Substitutions in an antibody Fv against a tyrosine--tRNA ligase domain

The binder covers a stretch of beta sheet, with its neighbouring helices and loops, on the S4 RNA-binding domain of Anaeromyxobacter dehalogenans tyrosine--tRNA ligase. This surface is largely hydrophobic, with basic side chains around its rim.

Target: LTVADLLVKVGLAASKGEVRRGVAGRGFSLNGAVLESGDAKVAAGDLLAGGYALLQKGKRNYALVKV

Starting Fv: VH: EVQLVESGGGLVQPGGSLRLSCAASGFIFNFALMNWVRQAPGKGLEWVGEIRNKFKGGTTHYAESVKGRFTISRDDSKNSLYLQMNSLKTEDTAVYYCARFNFIEVDIDDDPKPGDPWGQGTTVTVSS VL: DIVMTQTPLSLSVTPGQPASISCKSSQSVVDSIGTTLLNWVLQKPGQSPQRLIYEASKRDSGVPDRFSGSGSGTDFTLKISRVEAEDVGVYYCMQAVDDITFGQGTKLEIK

Folding the sequences together gives this model.
Amino acid sequence: LTVADLLVKVGLAASKGEVRRGVAGRGFSLNGAVLESGDAKVAAGDLLAGGYALLQKGKRNYALVKV
Amino acid sequence: EVQLVESGGGLVQPGGSLRLSCAASGFIFNFALMNWVRQAPGKGLEWVGEIRNKFKGGTTHYAESVKGRFTISRDDSKNSLYLQMNSLKTEDTAVYYCARFNFIEVDIDDDPKPGDPWGQGTTVTVSS
Amino acid sequence: DIVMTQTPLSLSVTPGQPASISCKSSQSVVDSIGTTLLNWVLQKPGQSPQRLIYEASKRDSGVPDRFSGSGSGTDFTLKISRVEAEDVGVYYCMQAVDDITFGQGTKLEIK
Repeated sequence: LTVADLLVKVGLAASKGEVRRGVAGRGFSLNGAVLESGDAKVAAGDLLAGGYALLQKGKRNYALVKV
Repeated sequence: EVQLVESGGGLVQPGGSLRLSCAASGFIFNFALMNWVRQAPGKGLEWVGEIRNKFKGGTTHYAESVKGRFTISRDDSKNSLYLQMNSLKTEDTAVYYCARFNFIEVDIDDDPKPGDPWGQGTTVTVSS
Repeated sequence: DIVMTQTPLSLSVTPGQPASISCKSSQSVVDSIGTTLLNWVLQKPGQSPQRLIYEASKRDSGVPDRFSGSGSGTDFTLKISRVEAEDVGVYYCMQAVDDITFGQGTKLEIK
């Protein structure tokens, strides 16, 4: 799965189009790092302890996903 | 089941101090942004402040009405949120709620867990 | 601070009739990436608050579809298409762009 796929699946973004536009505006983060592309895949080395990915939209909206 | 349980409320004199606790369960506490909200008797809701997760350095933000007097802290190992209230005033009399806002927790194969949970509240009375 | 102003502050509705609550903000509640951070919260008598609507128009899980939110920028509306007895309580709009602020609340009663 790409990071864009995850953002849509968890409900932080309504569509991959929203992700593309939001990434251009530096509006999404993975594990505290601003995303430069929604096309990147979440590798095992990207996961936090316990197999989690922390997604963020804007300043305050978070989703914690167990992958 | 997500639960937030506040405790530590009571009667205190103006100028006194009180520490509130919020015990969290049913979610991964250390990644969540946590909030305190209060409600004076017969009045509306007033945000007190927030504490961010460790990815944001655990930084805190406060409503102007409490800045400099109240301190929010968290202990992620105990799944606990705290509110230290100093220099209390009669206008601080309220029910104090802890709440988790704007947070989704989900296993990748499951549906997202619901909502913005609030605790039941703990009452603080500041009176001579 | 962003000031949230609700009208009316009190509303008495015959069961089965619609209700509408306005919330106006002193500044835009749209964040830097275009997300409208406007929620509606209900506090039923004797209960803790609960979220009904987030991002201006999205219903929370389990919220009946008779509740709908609309609006943009600084002007927002919560509508209840058919008020039921269980809908009594105080409704707050809430913004979360920077610090969080609430409207004054609108008390909904059945007449």

All structures and outcomes here are a structural model's predictions, plausible but untested. Numbering is sequential along each chain; binder residues are marked heavy or light.

At the start, heavy CDR3 pairs backbone to backbone with the target strand carrying Y62, L64 and K66. Heavy F31 and F55 lie against target L48 and L54, while the light chain meets the turn around target K57 and R60.

The first candidate, heavy F31V, is far less likely to bind than the start, by the model. The phenylalanine spans target L48, L54 and L64. Valine cannot reach L48, and heavy F55 loses it too, so this leucine patch seems to need a large side chain. The start remains the working design.

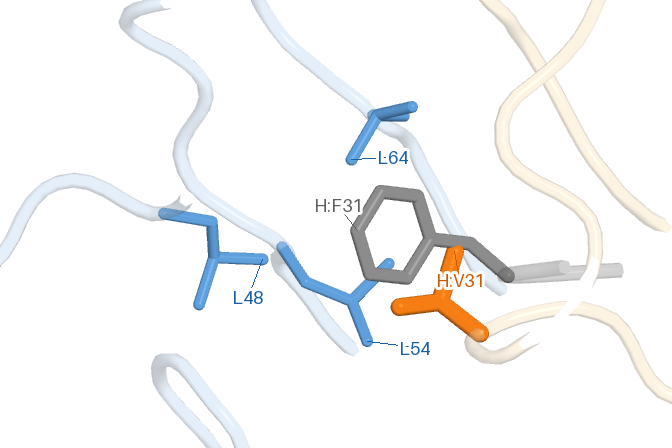
Heavy F31V beside target L48, L54 and L64, with the old side chain gray, the new one orange and target residues blue. These views use one predicted model apiece and draw its polar contacts as dashes; only those that persist from model to model count as bonds in the text.

Heavy V106T/I108V makes predicted binding slightly more likely and becomes the working design. Threonine keeps the packing on target V10 and V65 and the backbone bonds to L64 and K66. The shorter heavy V108 holds target K66 and V67 but gives up L1, L6, K9 and V65. These contacts do not explain the gain.

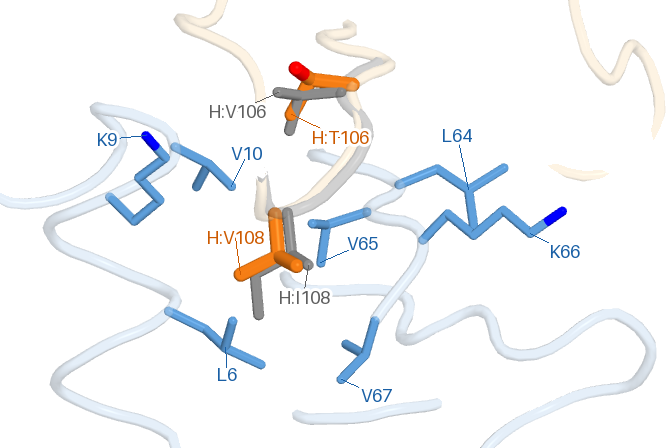
Heavy V106T/I108V among target K9, V10 and L64 through V67.

The reversal heavy T106V is less likely to bind, by the model. Its own contacts are unchanged, and heavy V108 even regains target K9 and V65. This isolates threonine as helpful in this background, perhaps because its hydroxyl suits a partly exposed strand edge, and it stays.

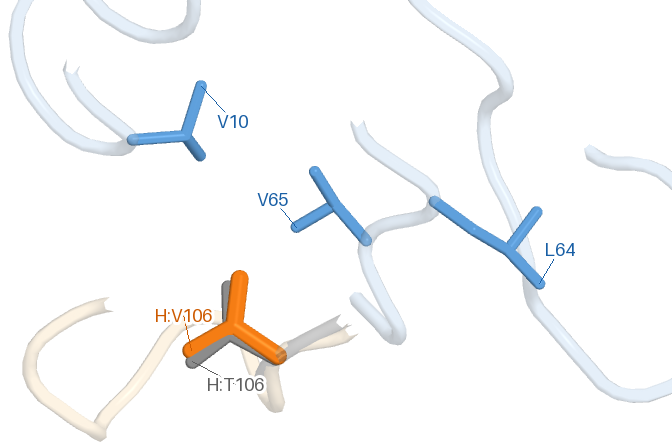
Heavy T106V beside target V10, L64 and V65.

With heavy T106Y/light T35D, the model finds binding far less likely. Tyrosine adds contact with target K9, while aspartate trades a hydrogen bond to target K57 for a salt bridge and sits near the acidic E18. Crowding by the ring or charge repulsion could be responsible. Neither substitution is kept.

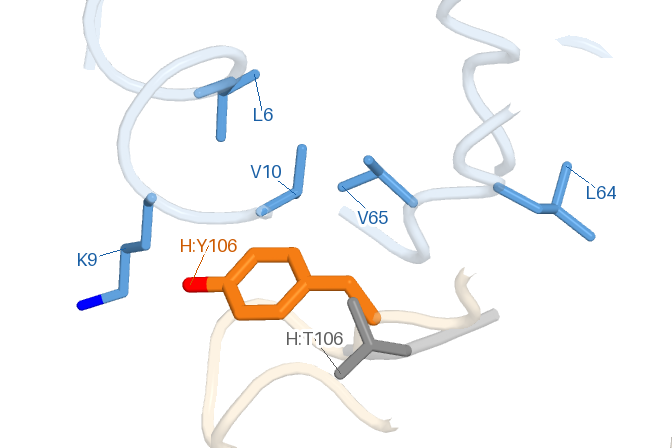
Heavy T106Y beside target K9, V10 and V65.

Light V97A slightly lowers the modelled chance of binding and is dropped. This CDR3 valine only grazes target R60, and alanine is just as marginal against K59 and R60. Heavy L33 loses target Y62, hinting at an indirect cost.

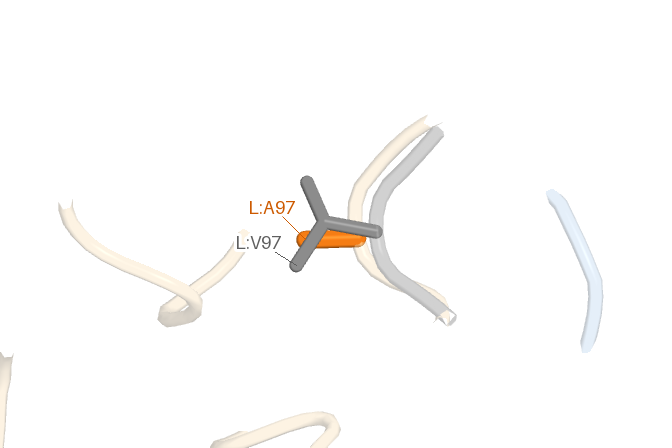
Light V97A, with no target residue close enough to draw.

Heavy E105A/D111Q comes out less likely to bind in the model. The pose shifts: heavy A105 exchanges packing on target L64 for backbone bonds to Y62 and L64, suggesting that the strand pairing slips by a residue. Heavy I28 and F31 lose target Y52 and L48 respectively, and heavy Q111 loses a faint contact with target K9. The pair is set aside.

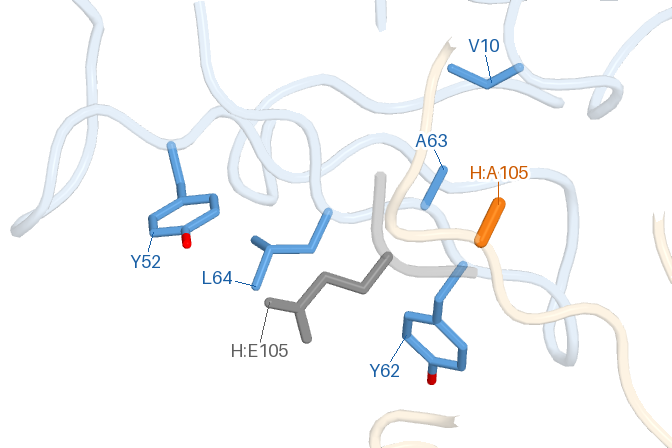
Heavy E105A beside target Y62, A63 and L64.

For heavy V108F/P112I, predicted binding is far less likely. Phenylalanine rests on target K66 but loses the backbone bond to it and the packing on V67. Isoleucine touches target V10 as proline does. The ring may unzip the end of the paired strand, or losing proline may loosen CDR3; both are discarded.

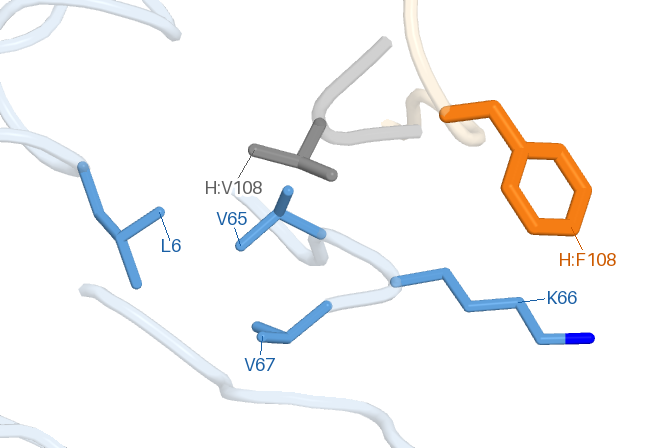
Heavy V108F beside target V65, K66 and V67.

Heavy P112Q is probably less likely to bind, by the model, so proline stays. Glutamine finds no stable partner where proline meets target V10. Heavy K113 takes up that contact, but heavy F55 loses target N31 and G32. Proline may help hold the loop in position.

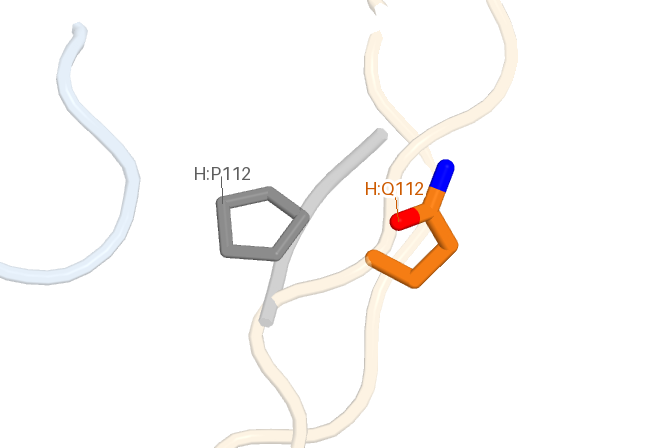
Heavy P112Q, with the old binder laid onto the new pose and no target residue close enough to draw.

The model rates heavy L33R/F55T far less likely to bind. It cannot place this candidate reliably, so the new contacts are unknown. In the working design, which stands, leucine touches target Y62 and phenylalanine covers target N31, G32, L48 and L54. Putting arginine near a basic turn and removing an aromatic cover are both plausible costs.

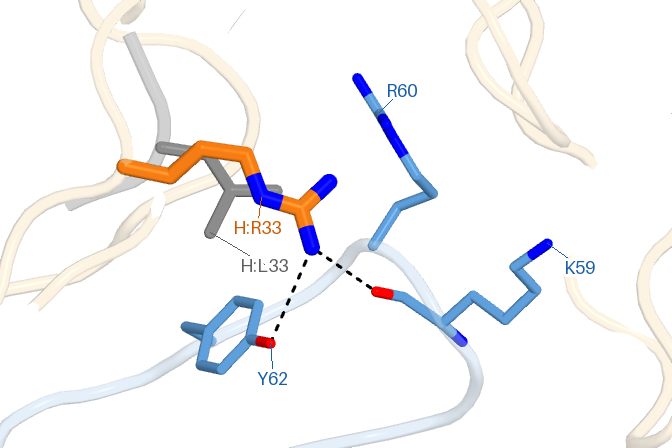
Heavy L33R beside target K59, R60 and Y62.

Heavy E105Q is more likely to bind, by the model, and joins the working design. Both side chains lie against target L64, with no contact changing. Glutamine keeps glutamate's length without its charge, which is presumably easier to accommodate against a leucine.

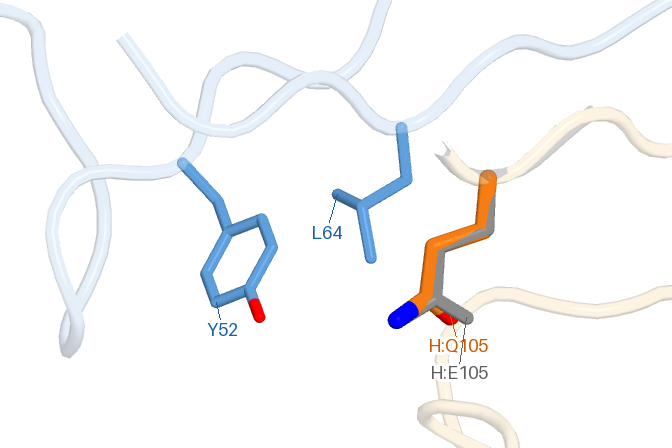
Heavy E105Q beside target Y52 and L64.

Heavy F55M/V108L leaves the predicted chance of binding about the same. Methionine keeps target N31 and L54 and exchanges G32 for L48. Leucine adds packing on target V65 and a backbone bond to K9, while heavy D111 loses its salt bridge to that lysine. The substitutions may be neutral or may offset each other; neither is adopted.

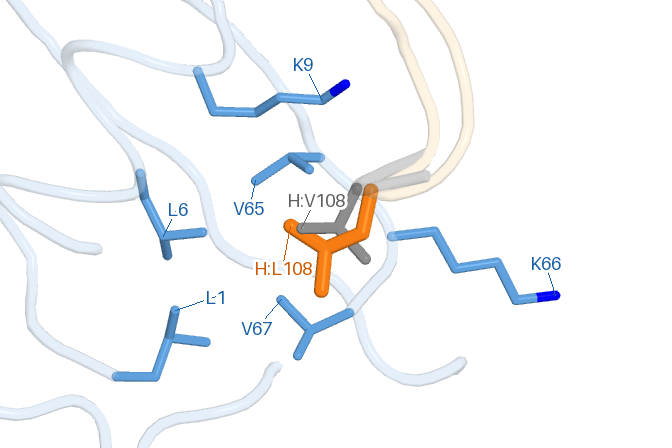
Heavy V108L beside target K9, V65, K66 and V67.

With heavy L33P, modelled binding becomes slightly more likely, and the proline is carried forward. It keeps CDR1 against target Y62 while letting go of R60. Heavy R52 no longer sits close to target R60, and heavy F55 regains target L48, although heavy D110 loses a bond to target K9. Reduced repulsion between the arginines may contribute.

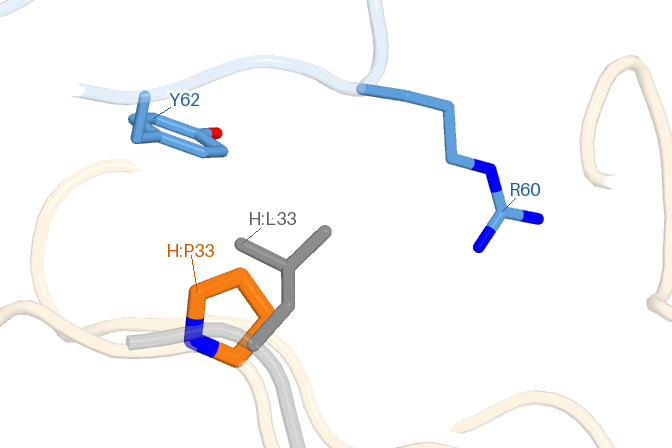
Heavy L33P beside target R60 and Y62.

Light L37W/D98E makes binding less likely in the model and is left out. Tryptophan presses on target R60 and N61, which leucine only brushes, and glutamate preserves the backbone hydrogen bond with R60. However, heavy N102 loses its hydrogen bond to target N61 and light I33 loses target G58, so the added bulk may disturb its neighbours.

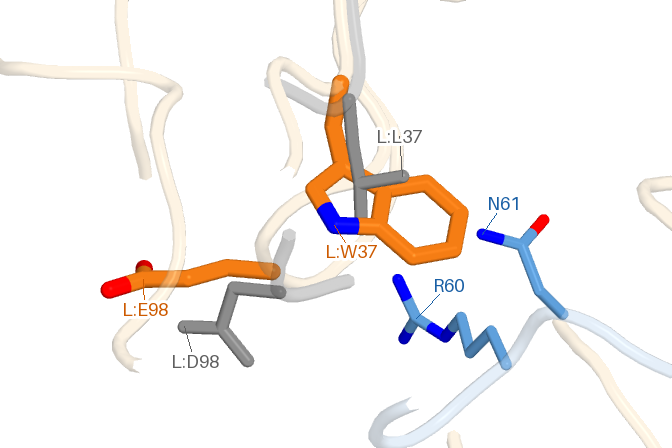
Light L37W/D98E beside target R60 and N61.

Heavy R52F is about as likely to bind as the working design, by the model. This CDR2 arginine now has no consistent partner, whereas phenylalanine reaches target K59. That gain may be cancelled as heavy N53 leaves target Y62 and heavy N102 loses its bond to target N61. Arginine stays.

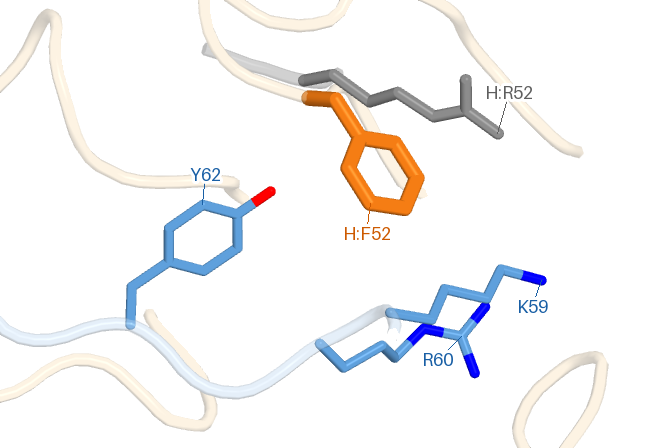
Heavy R52F beside target K59, R60 and Y62.

Light I33L brings no real change in the predicted likelihood of binding. Leucine keeps CDR1 against target G27 and K57 but misses G58, while light D98 gains a salt bridge to target K59. Either aliphatic shape seems acceptable, and isoleucine is retained.

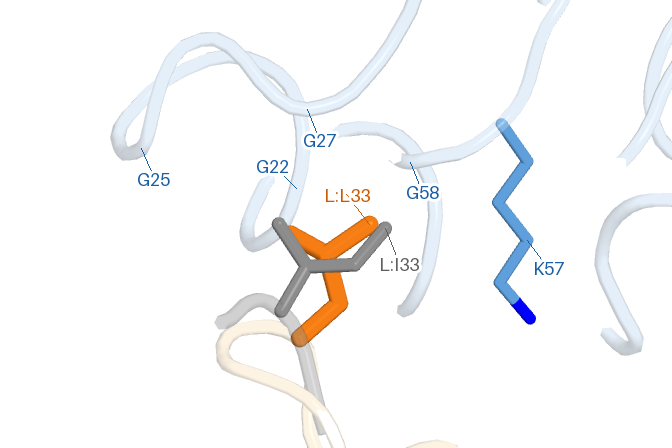
Light I33L beside target G27, K57 and G58.

Heavy Q105E/light I33Y is far less likely to bind, according to the model, and is not kept. The restored glutamate hardly reaches target L64, consistent with the earlier preference for glutamine. Tyrosine keeps target G27 and G58 but loses K57. It may add to the penalty, though it is not tested alone.

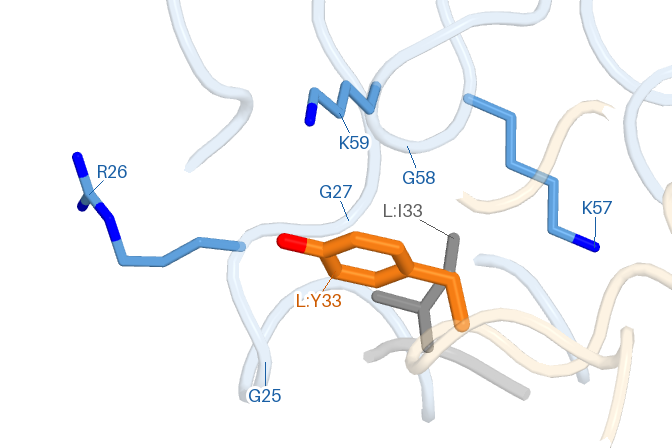
Light I33Y beside target G27, K57 and G58.

For light T35Q/V97Q, the modelled chance of binding is essentially unchanged. Light Q35 still lies on target K57 but moves its hydrogen bond to N61, and light Q97 only skims target K59. Light I33 loses target G58 and light D98 its bond to target R60, suggesting some tolerance along this rim. The pair is not adopted.

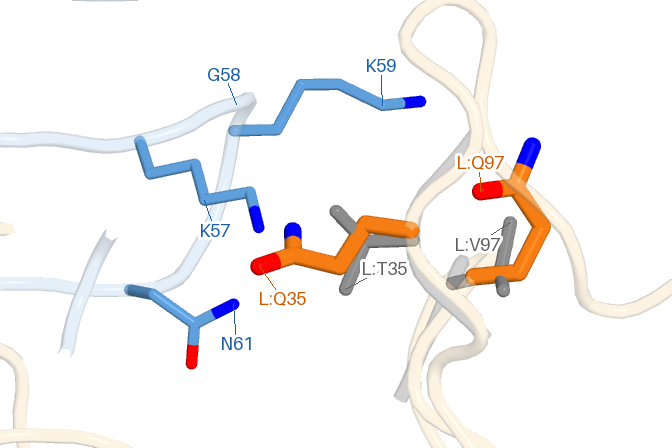
Light T35Q/V97Q beside target K57, G58, K59 and N61.

The best design overall carries heavy L33P/E105Q/V106T/I108V with the original light chain. By the model, it is far more likely to bind than the start.

Final Fv: VH: EVQLVESGGGLVQPGGSLRLSCAASGFIFNFAPMNWVRQAPGKGLEWVGEIRNKFKGGTTHYAESVKGRFTISRDDSKNSLYLQMNSLKTEDTAVYYCARFNFIQTDVDDDPKPGDPWGQGTTVTVSS VL: DIVMTQTPLSLSVTPGQPASISCKSSQSVVDSIGTTLLNWVLQKPGQSPQRLIYEASKRDSGVPDRFSGSGSGTDFTLKISRVEAEDVGVYYCMQAVDDITFGQGTKLEIK

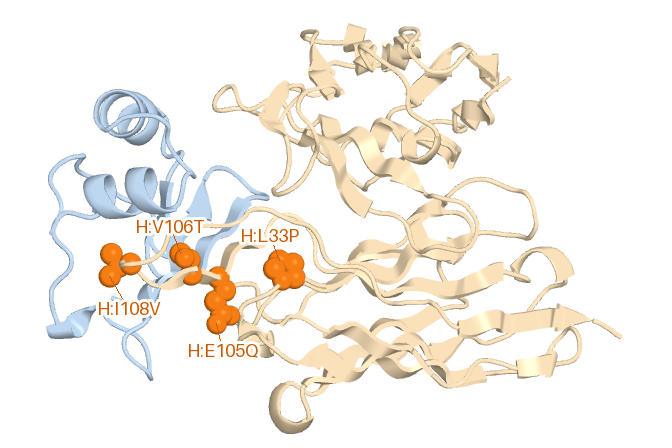
The whole final complex, with the target pale blue, the binder pale orange and side chains that differ from the start as orange spheres.

For this target, the predictions favor a heavy CDR3 that pairs with the strand from Y62 to K66 through the backbones of heavy N102, I104, T106 and V108. Along it they prefer neutral glutamine at heavy 105, threonine at heavy 106, an aliphatic residue at heavy 108 and probably proline at heavy 112. The adjoining hydrophobic face is covered by heavy I28, F31, F55 and F103, with the clearest case for a large side chain at heavy 31 and a slight benefit from proline at heavy 33.

At the basic turn, the favored design pairs heavy E50 with target R60, and meets target K57 with an aliphatic light 33 and a neutral polar light 35. The predictions argue against shrinking heavy F31 or placing an acid on target L64. They also caution against aromatics at heavy 106 and 108 or light 33 and 37, and against heavy L33R, heavy F55T and light T35D, although each of these appears only alongside another substitution.